Reading the interface between a nanobody and a Mytilus CS domain protein

The surface this nanobody covers is built mostly from beta strands, with a few loop residues alongside, and it mixes hydrophobic side chains with polar and charged ones. It belongs to the target, a CS domain-containing protein from the mussel Mytilus.

Target sequence: MAEKEEYTIPDAITEEISSKIVETYISIPGLEVKWKIPGIGTAELKNNCSVTPTFNTESLEVVAVVKKDNGVEHKYKYTVQKLPGEIIPSECSTKFKDDQITIVLKKANQSSWEVLLQRGLEQAK

Starting nanobody: QLQLVESGGGLVQAGGSMRLSCAASRNIVVYSMGWHRQAPGKQRELVAKIFLGSINYADSVKGRFTISRDNTKNTVYLQMNSLKVEDTAVYYCAAARPSESEPYWGQGTQVTVSS

Predicted starting complex, target first:
């Protein structure tokens, strides 16, 4: 019963940052980070959290798992089956803050996604 | 470039209610929005913040204060109920993009709770 793989679709918003970069911000309640030096460098996930990104040329998936104090895991999956354009998977990344993930997408072509993003990235279930 | 203007502060009796507003000079959908307060001689403290569907409150205000946003008006609100003298402070609106470390701040609005 408690082992069923049911994912919550997180709230998200996408913004075109430049001709080459698009960023998607997703809300992951309970995601926790730690800093090697407070406020300096990139934050790392605490051991009760995991984030697994998968980037492909025209799609992506980010799975986040958060283990609560009571031992229950909350699972989130953000999926885009068809991006507005091609990305360069090896140049895409994720960044973390408490309760949120930033997905950084490097576009393969410098064409604007702005019009295509008016409805956000399509999210598959 | 993002400008924030607070309004709605003033004098109120203990037990009363007050609603603060923070008007932004442009679209705030991608911003984490929040309210902070600073009493005389004290450090500025977080009161409430909102990002997408996530809301956080300081323990001292839970159940009494409600943060909300209206993205069509580029405005964030703080509804303050059951006010206490200890809530007396200058209240500041703050806005930050998720990837930025430094927030934009408003000029502040005074809230004074009298007994």
């Amino acid at each position: 019963m408690a082992e069923k793989e049911e994912y919550t679709i997180p709230d998200a918003i996408t913004e075109e940052i430049s001709s080459k970069i698009v960023e998607t911000y997703i809300s992951i309640p309970g995601l926790e980070v730690k800093w090697k030096i407070p406020g300096i460098g990139t934050a790392e996930l605490k051991n009760n959290c995991s984030v697994t990104p998968t980037f492909n040329t025209e799609s992506l998936e980010v799975v986040a798992v958060v283990k609560k104090d009571n031992g229950v895991e909350h699972k989130y999956k953000y999926t885009v089956q068809k991006l507005p354009g091609e990305i360069i998977p090896s140049e895409c990344s994720t960044k973390f803050k408490d309760d949120q993930i930033t997905i950084v997408l490097k576009k393969a072509n410098q064409s604007s996604w702005e019009v295509l993003l008016q409805r956000g990235l399509e999210q598959a279930k | 470039q993002l400008q924030l203007v607070e309004s709605g502060g003033g004098l109120v009796q203990a037990g009363g209610s007050m609603r603060l507003s923070c008007a932004a000079s442009r679209n705030i959908v991608v911003y984490s929005m929040g309210w902070h307060r600073q009493a005389p001689g004290k450090q500025r403290e977080l009161v409430a913040k909102i990002f997408l569907g996530s809301i956080n409150y300081a323990d001292s205000v839970k159940g009494r204060f409600t943060i909300s946003r209206d993205n069509t008006k580029n405005t964030v609100y703080l509804q303050m109920n059951s006010l206490k003298v200890e809530d007396t402070a200058v209240y500041y609106c703050a806005a930050a993009r998720p990837s930025e470390s430094e927030p934009y701040w408003g000029q502040g609005t005074q809230v004074t709770v009298s007994s």

Residues are numbered sequentially along each chain, without an antibody numbering scheme. At the start, the binder's CDR1 loop lies against target I13 and E15, CDR2 covers target D11, A12, I13, S27 and Q100, and CDR3 reaches target E15, Y25 and K97. All structures and binding outcomes here are computed, and none is measured. Each step alters the current lead, initially the starting design, and is compared with it.

Step 1. The changes are V30H/G53N. Binder V30 rests against target I13 and E15, while G53 only grazes target D11. The pair is predicted to be tolerated, with no clear gain, and is not kept. H30 retains the packing and hydrogen bonds to the backbone of target T14, and N53 hydrogen bonds to target D11. These bonds may only repay the cost of taking polar groups out of water.

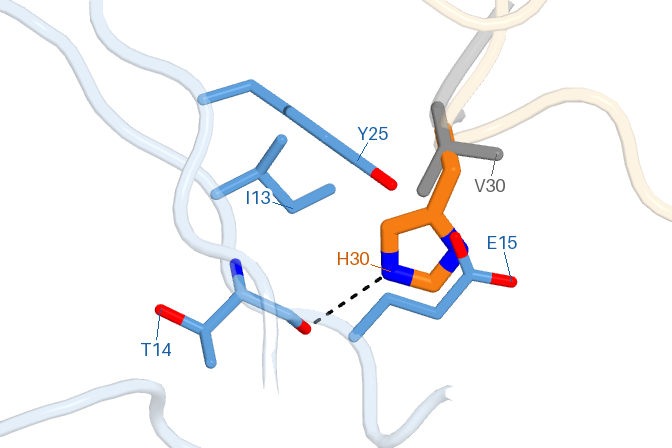
V30H near target I13, T14, E15 and Y25, with the old side chain in gray, the new one in orange and target residues in blue. Only one of the repeated predictions is pictured each time, with dashes for its possible hydrogen bonds; the text goes by what most predictions agree on, which may be fewer bonds.

Step 2. V29I/L52Y enlarges binder V29, which contacts target I13, and L52, which sits against target D11, A12, I13 and S27. This is predicted to be highly damaging, so the current lead stays. No reliable bound structure emerges. Tyrosine may be too bulky for the leucine's place, but the two changes cannot be separated.

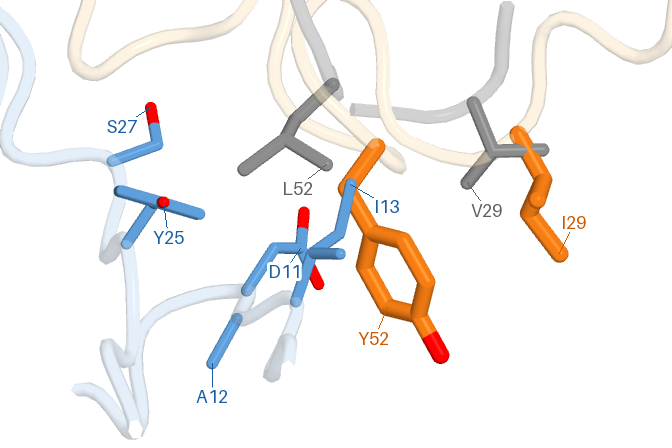
L52Y and V29I beside target D11, A12, I13, Y25 and S27.

Step 3. In V29Q/E102G, the binder valine against target I13 becomes polar, and a CDR3 glutamate with no lasting target contact becomes glycine. Affinity is expected to fall sharply, and the variant is dropped. Its position on the target is uncertain. Glycine could loosen CDR3, although this step isolates neither change.

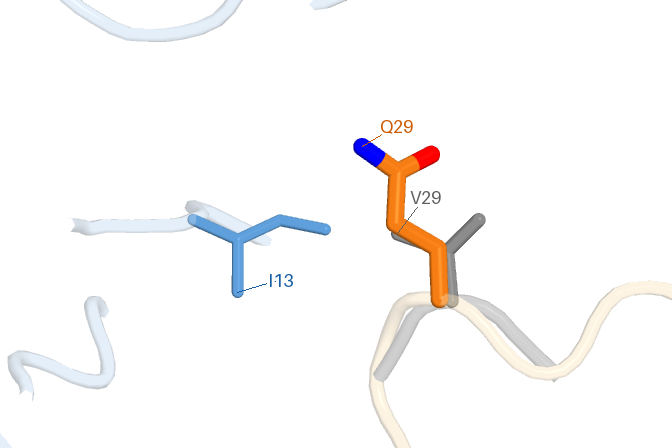
V29Q next to target I13.

Step 4. L52K alone puts a charge where the binder leucine meets target D11, A12, I13 and S27. It is predicted to destabilize the complex severely and is set aside. The new contacts cannot be placed with confidence. Despite the nearby acidic target D11, the site probably needs a hydrophobic group over target A12 and I13.

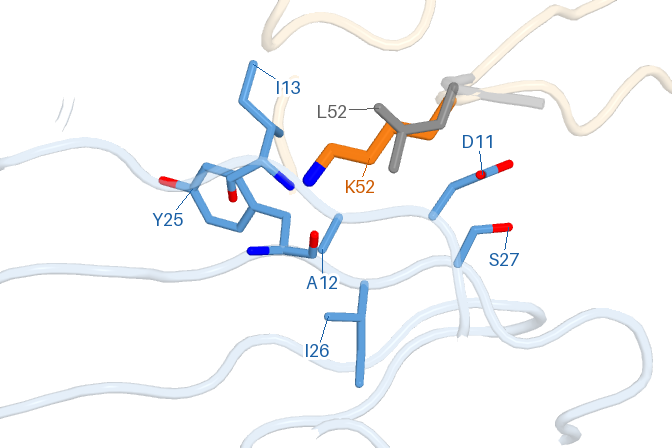
L52K laid onto the earlier design's pose, with target D11, A12, I13 and S27.

Step 5. G53R adds a long, basic side chain where the binder glycine hardly reaches target D11. The change is predicted to be advantageous and enters the current lead. R53 lies along target D11 and forms a salt bridge with it, which likely adds attraction while leaving the neighboring leucine in place.

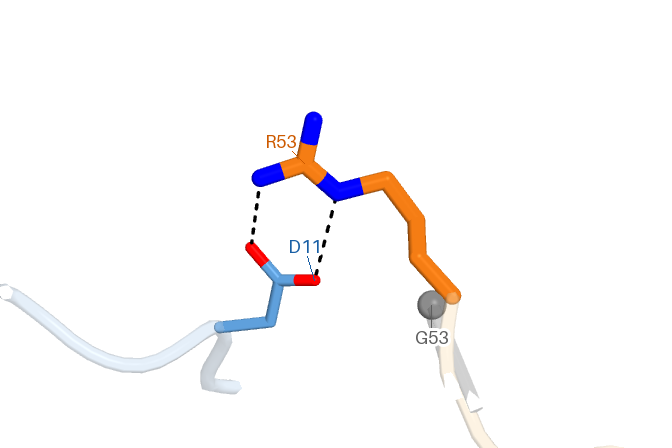
G53R beside target D11.

Step 6. Next comes V29Q/S54N. Binder V29 contacts target I13, and S54, which initially hydrogen bonds to target S27, now only brushes target S27 and P29. The pair is expected to enhance affinity, and both changes are carried forward. Q29 still meets target I13, while N54 settles against target P29. That closer fit may help, though neither change can take sole credit. Glutamine at 29 is evidently acceptable here, which casts suspicion on E102G in step 3.

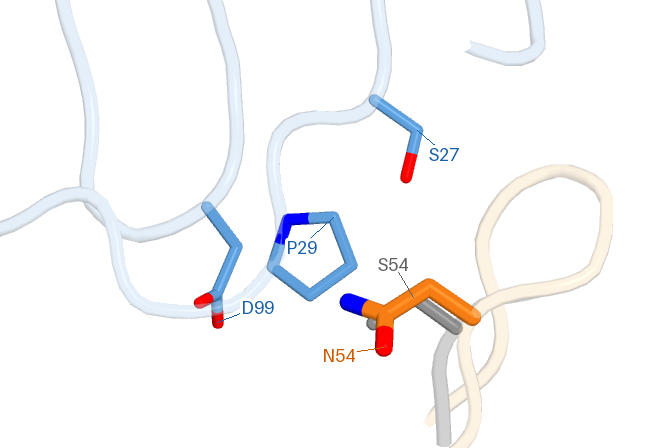
S54N with target S27, P29 and D99.

Step 7. R53K/P98K replaces the binder arginine paired with target D11, along with a proline that lies against target Y25 and Q100 and makes a backbone hydrogen bond to target K97. A large destabilization is predicted, and neither change is kept. No dependable pose results. Losing proline's rigidity could disorder CDR3, though the shorter reach of lysine at 53 may also matter.

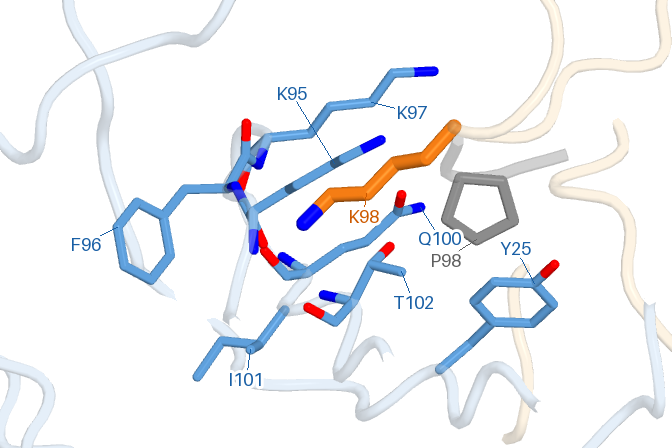
P98K laid onto the earlier design's pose, near target Y25, K95, K97 and Q100.

Step 8. A96V/S101D alters binder A96, which has no persistent target contact, and S101, which skims target K97. Together they are predicted to stabilize the complex, and the variant becomes the current lead. V96 and D101 each touch target K97 only lightly, so the contacts do not explain the gain. Better loop support and attraction between aspartate and lysine are both possible.

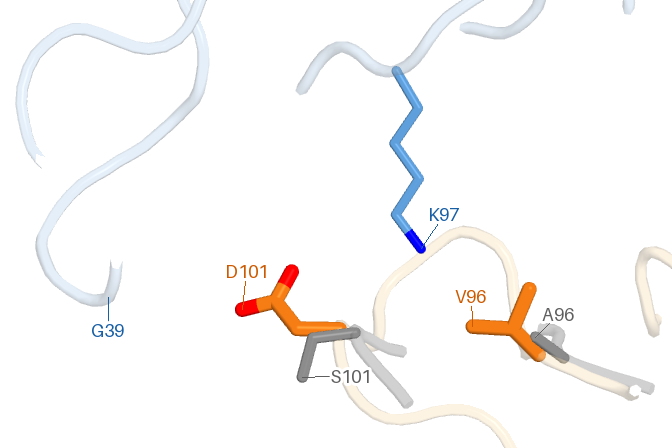
S101D and A96V near target G39 and K97.

Step 9. R97K exchanges one basic residue for another at the binder position that forms a salt bridge with target E15 and a backbone hydrogen bond with target K97. Enhanced affinity is expected, and the change is retained. Binder K97 preserves both interactions and also leans on target Y25. Binder S99 gains packing and a hydrogen bond with that tyrosine, while Q29 leaves target I13. The slimmer lysine may let CDR3 settle more closely around target Y25.

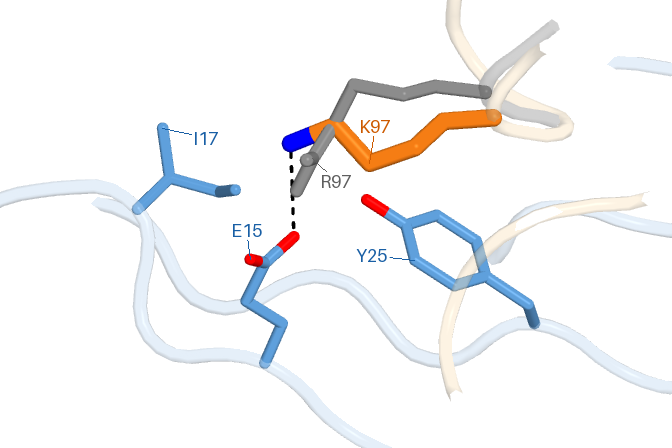
R97K among target E15, I17 and Y25.

Step 10. F51H puts a smaller, more polar ring where the binder phenylalanine covers target Y25, S27 and Q100. This is predicted to be very damaging, and the current lead is unchanged. H51 makes only glancing contact with target Y25 and Q100. Although binder Q29 regains target I13, the salt bridge from binder K49 to target D99 disappears, as do hydrogen bonds from binder K97 to target K97 and binder S99 to target Y25. The phenyl ring appears to seat both CDR2 and CDR3.

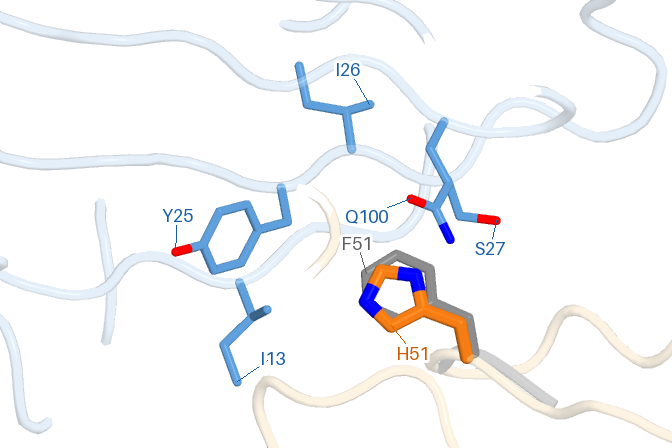
F51H with target I13, Y25, S27 and Q100.

Step 11. F51G/E100D removes that same ring from target Y25, S27 and Q100 and shortens binder E100, whose backbone bonds to target K97. The pair is expected to reduce affinity greatly and is discarded. No trustworthy arrangement is found. Given step 10, the missing ring is the likelier cause, although E100D is not tested alone.

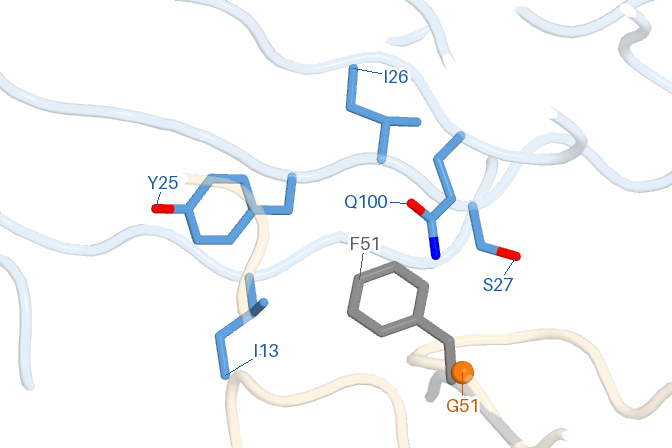
F51G laid onto the earlier design's pose, facing target Y25, S27 and Q100.

Step 12. V30M/F51H lengthens binder V30, now against target I13, E15 and Y25, and again replaces the ring over target Y25, S27 and Q100. The complex is predicted to be strongly destabilized, so the current lead stands. The binding geometry is unresolved. F51H may be enough to account for the loss, and methionine offers no rescue.

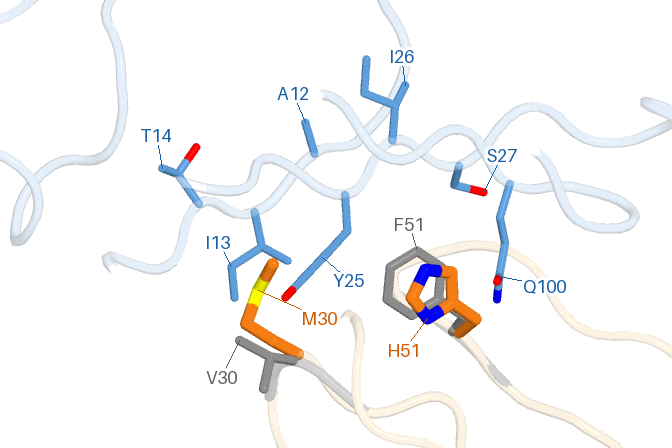
V30M and F51H laid onto the earlier design's pose, with target I13, Y25, S27 and Q100.

Step 13. R53I trades the binder arginine that lies along target D11 and pairs with its charge for a branched hydrocarbon. The change is predicted to be damaging and is not adopted. I53 still contacts target D11, but the salt bridge is gone and binder N54 parts from target P29. This suggests that arginine contributes through its charge as well as its bulk.

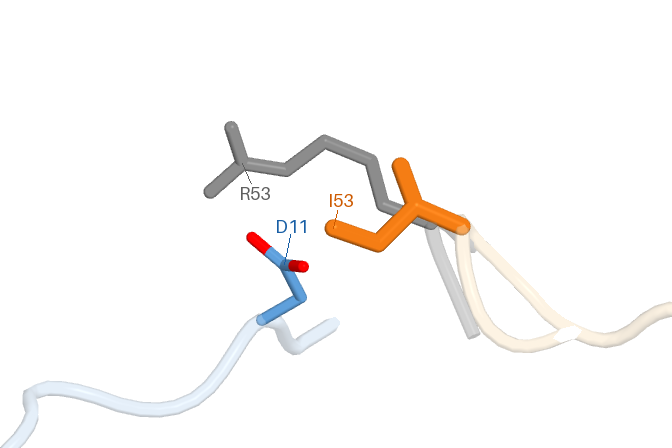
R53I next to target D11.

Step 14. E100F/D101S removes two acidic binder side chains near target K97, which E100 binds through the backbone and D101 touches faintly. Reduced affinity is expected, and both acids stay in the current lead. F100 and S101 preserve those contacts, yet binder K49 loses its salt bridge to target D99, and binder S99 loses its hold on target Y25. Weaker attraction to the target lysine or a shifted loop could be responsible.

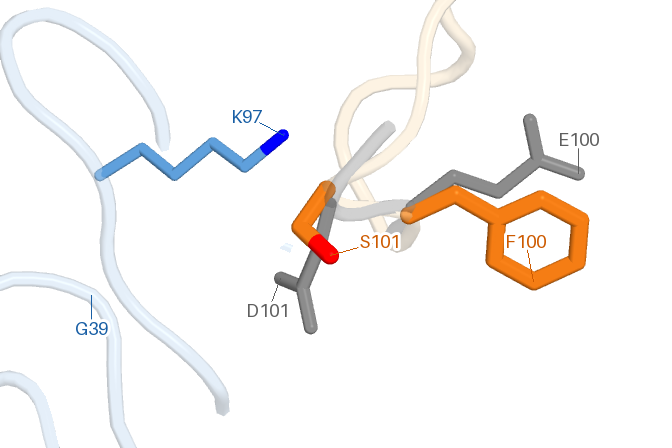
E100F and D101S beside target G39 and K97.

Step 15. V30N/F51L makes the binder valine on target I13, E15 and Y25 polar, and the ring on target Y25, S27 and Q100 aliphatic. The combination is predicted to be severely damaging and is left behind. It yields no convincing pose. Leucine may be a poor substitute for a flat ring, or asparagine may suit the hydrophobic patch badly.

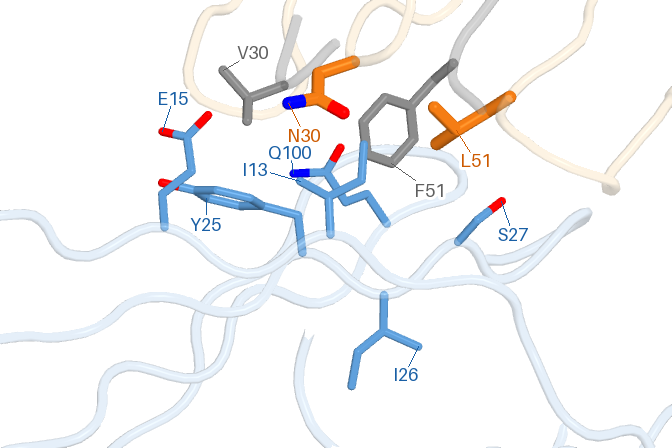
F51L and V30N with target I13, E15, Y25, S27 and Q100.

Step 16. D101T neutralizes the binder aspartate at the fringe of target K97. It is predicted to be tolerated, leaving affinity about level, and the current lead keeps D101. T101 has no steady target partner. The salt bridge from binder K49 to target D99 and the packing of binder S99 on target Y25 also lapse, so neither these contacts nor the charge at 101 seems essential.

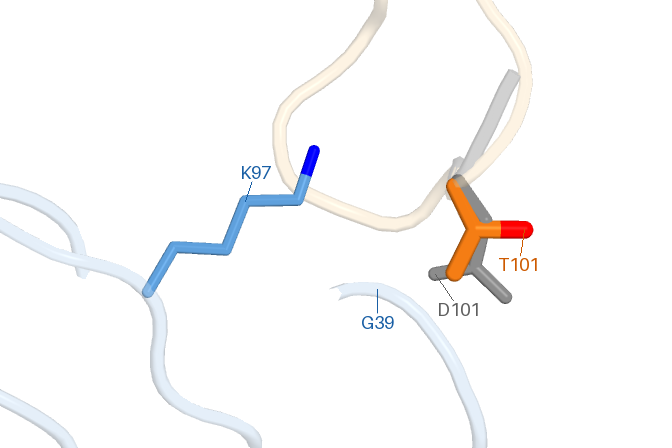
D101T near target G39 and K97.

Step 17. P98E/E100F changes two binder residues with backbone bonds to target K97, of which P98 also rests on target Y25 and Q100. A steep reduction in affinity is expected, and the pair is rejected. E98 forms a salt bridge with target K95 but approaches the like charge of target E23, while F100 moves to target G41 and T42. Binder S99 leaves target E23 and Y25 for target K97, binder K97 gains a backbone bond to target Q100, and Q29 returns to target I13. CDR3 seems to slip out of register, perhaps through repulsion and the loss of proline.

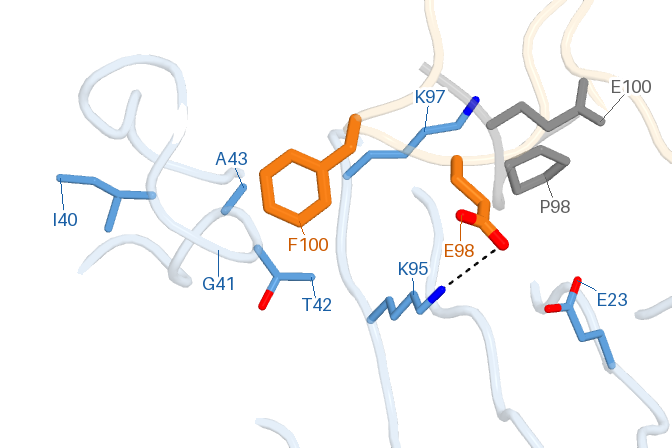
P98E and E100F among target E23, G41, T42, K95 and K97.

Step 18. L52V/D101H shortens the binder leucine on target D11, A12 and I13 and replaces the aspartate that skirts target K97. This is predicted to destabilize the complex greatly, and the current lead remains. V52 no longer reaches target A12, and H101 lies against target W35 and G39. Binder N54 loses target P29, and binder S99 loses target Y25. Poorer filling at 52 would fit steps 2 and 4, but histidine may also pull CDR3 aside.

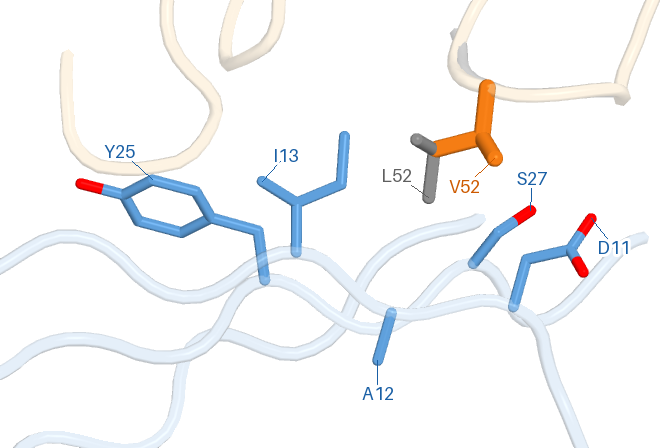
L52V beside target D11, A12, I13, Y25 and S27.

The best design overall is the one from step 9, carrying V29Q/G53R/S54N/A96V/R97K/S101D. Together these changes are expected to enhance affinity greatly over the start, and the interface is modelled with confidence.

Final nanobody: QLQLVESGGGLVQAGGSMRLSCAASRNIQVYSMGWHRQAPGKQRELVAKIFLRNINYADSVKGRFTISRDNTKNTVYLQMNSLKVEDTAVYYCAAVKPSEDEPYWGQGTQVTVSS

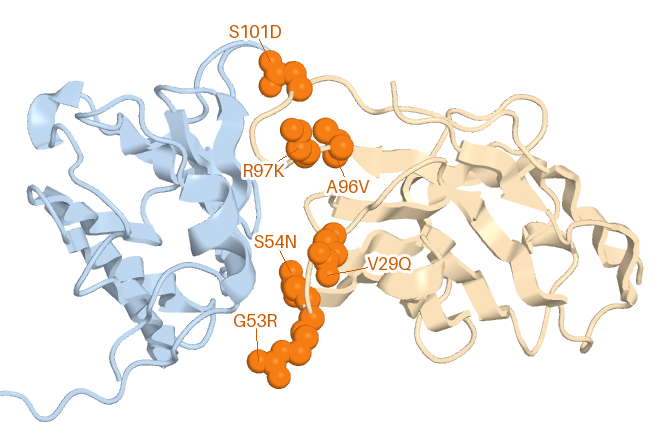
The whole final complex, with the target in pale blue, the binder in pale orange and side chains that differ from the start as orange spheres.

For this target, the predictions favor a hydrophobic center on the binder: phenylalanine at 51 over target Y25, S27 and Q100, and leucine at 52 over target D11, A12 and I13. Every variant that alters either is predicted to be much weaker, although only F51H and L52K are tested alone. Binder V30 extends this patch across target I13, E15 and Y25, with histidine tolerated there in one pairing.

Around that center, the predictions favor positive binder residues facing target acids, with arginine at 53 for target D11 and lysine at 97 for target E15. Binder N54 adds packing against target P29. In CDR3, the preferred arrangement has binder P98 and E100 making backbone bonds to target K97, and the small, polar S99 bonding to target E23 and Y25. Binder positions 29 and 101 allow some variety, while V96 is supported only together with D101. The predictions argue against shrinking or charging the hydrophobic center, removing the charge at 53, and combinations that replace P98 or draw CDR3 away from target Y25, even when they create new contacts elsewhere.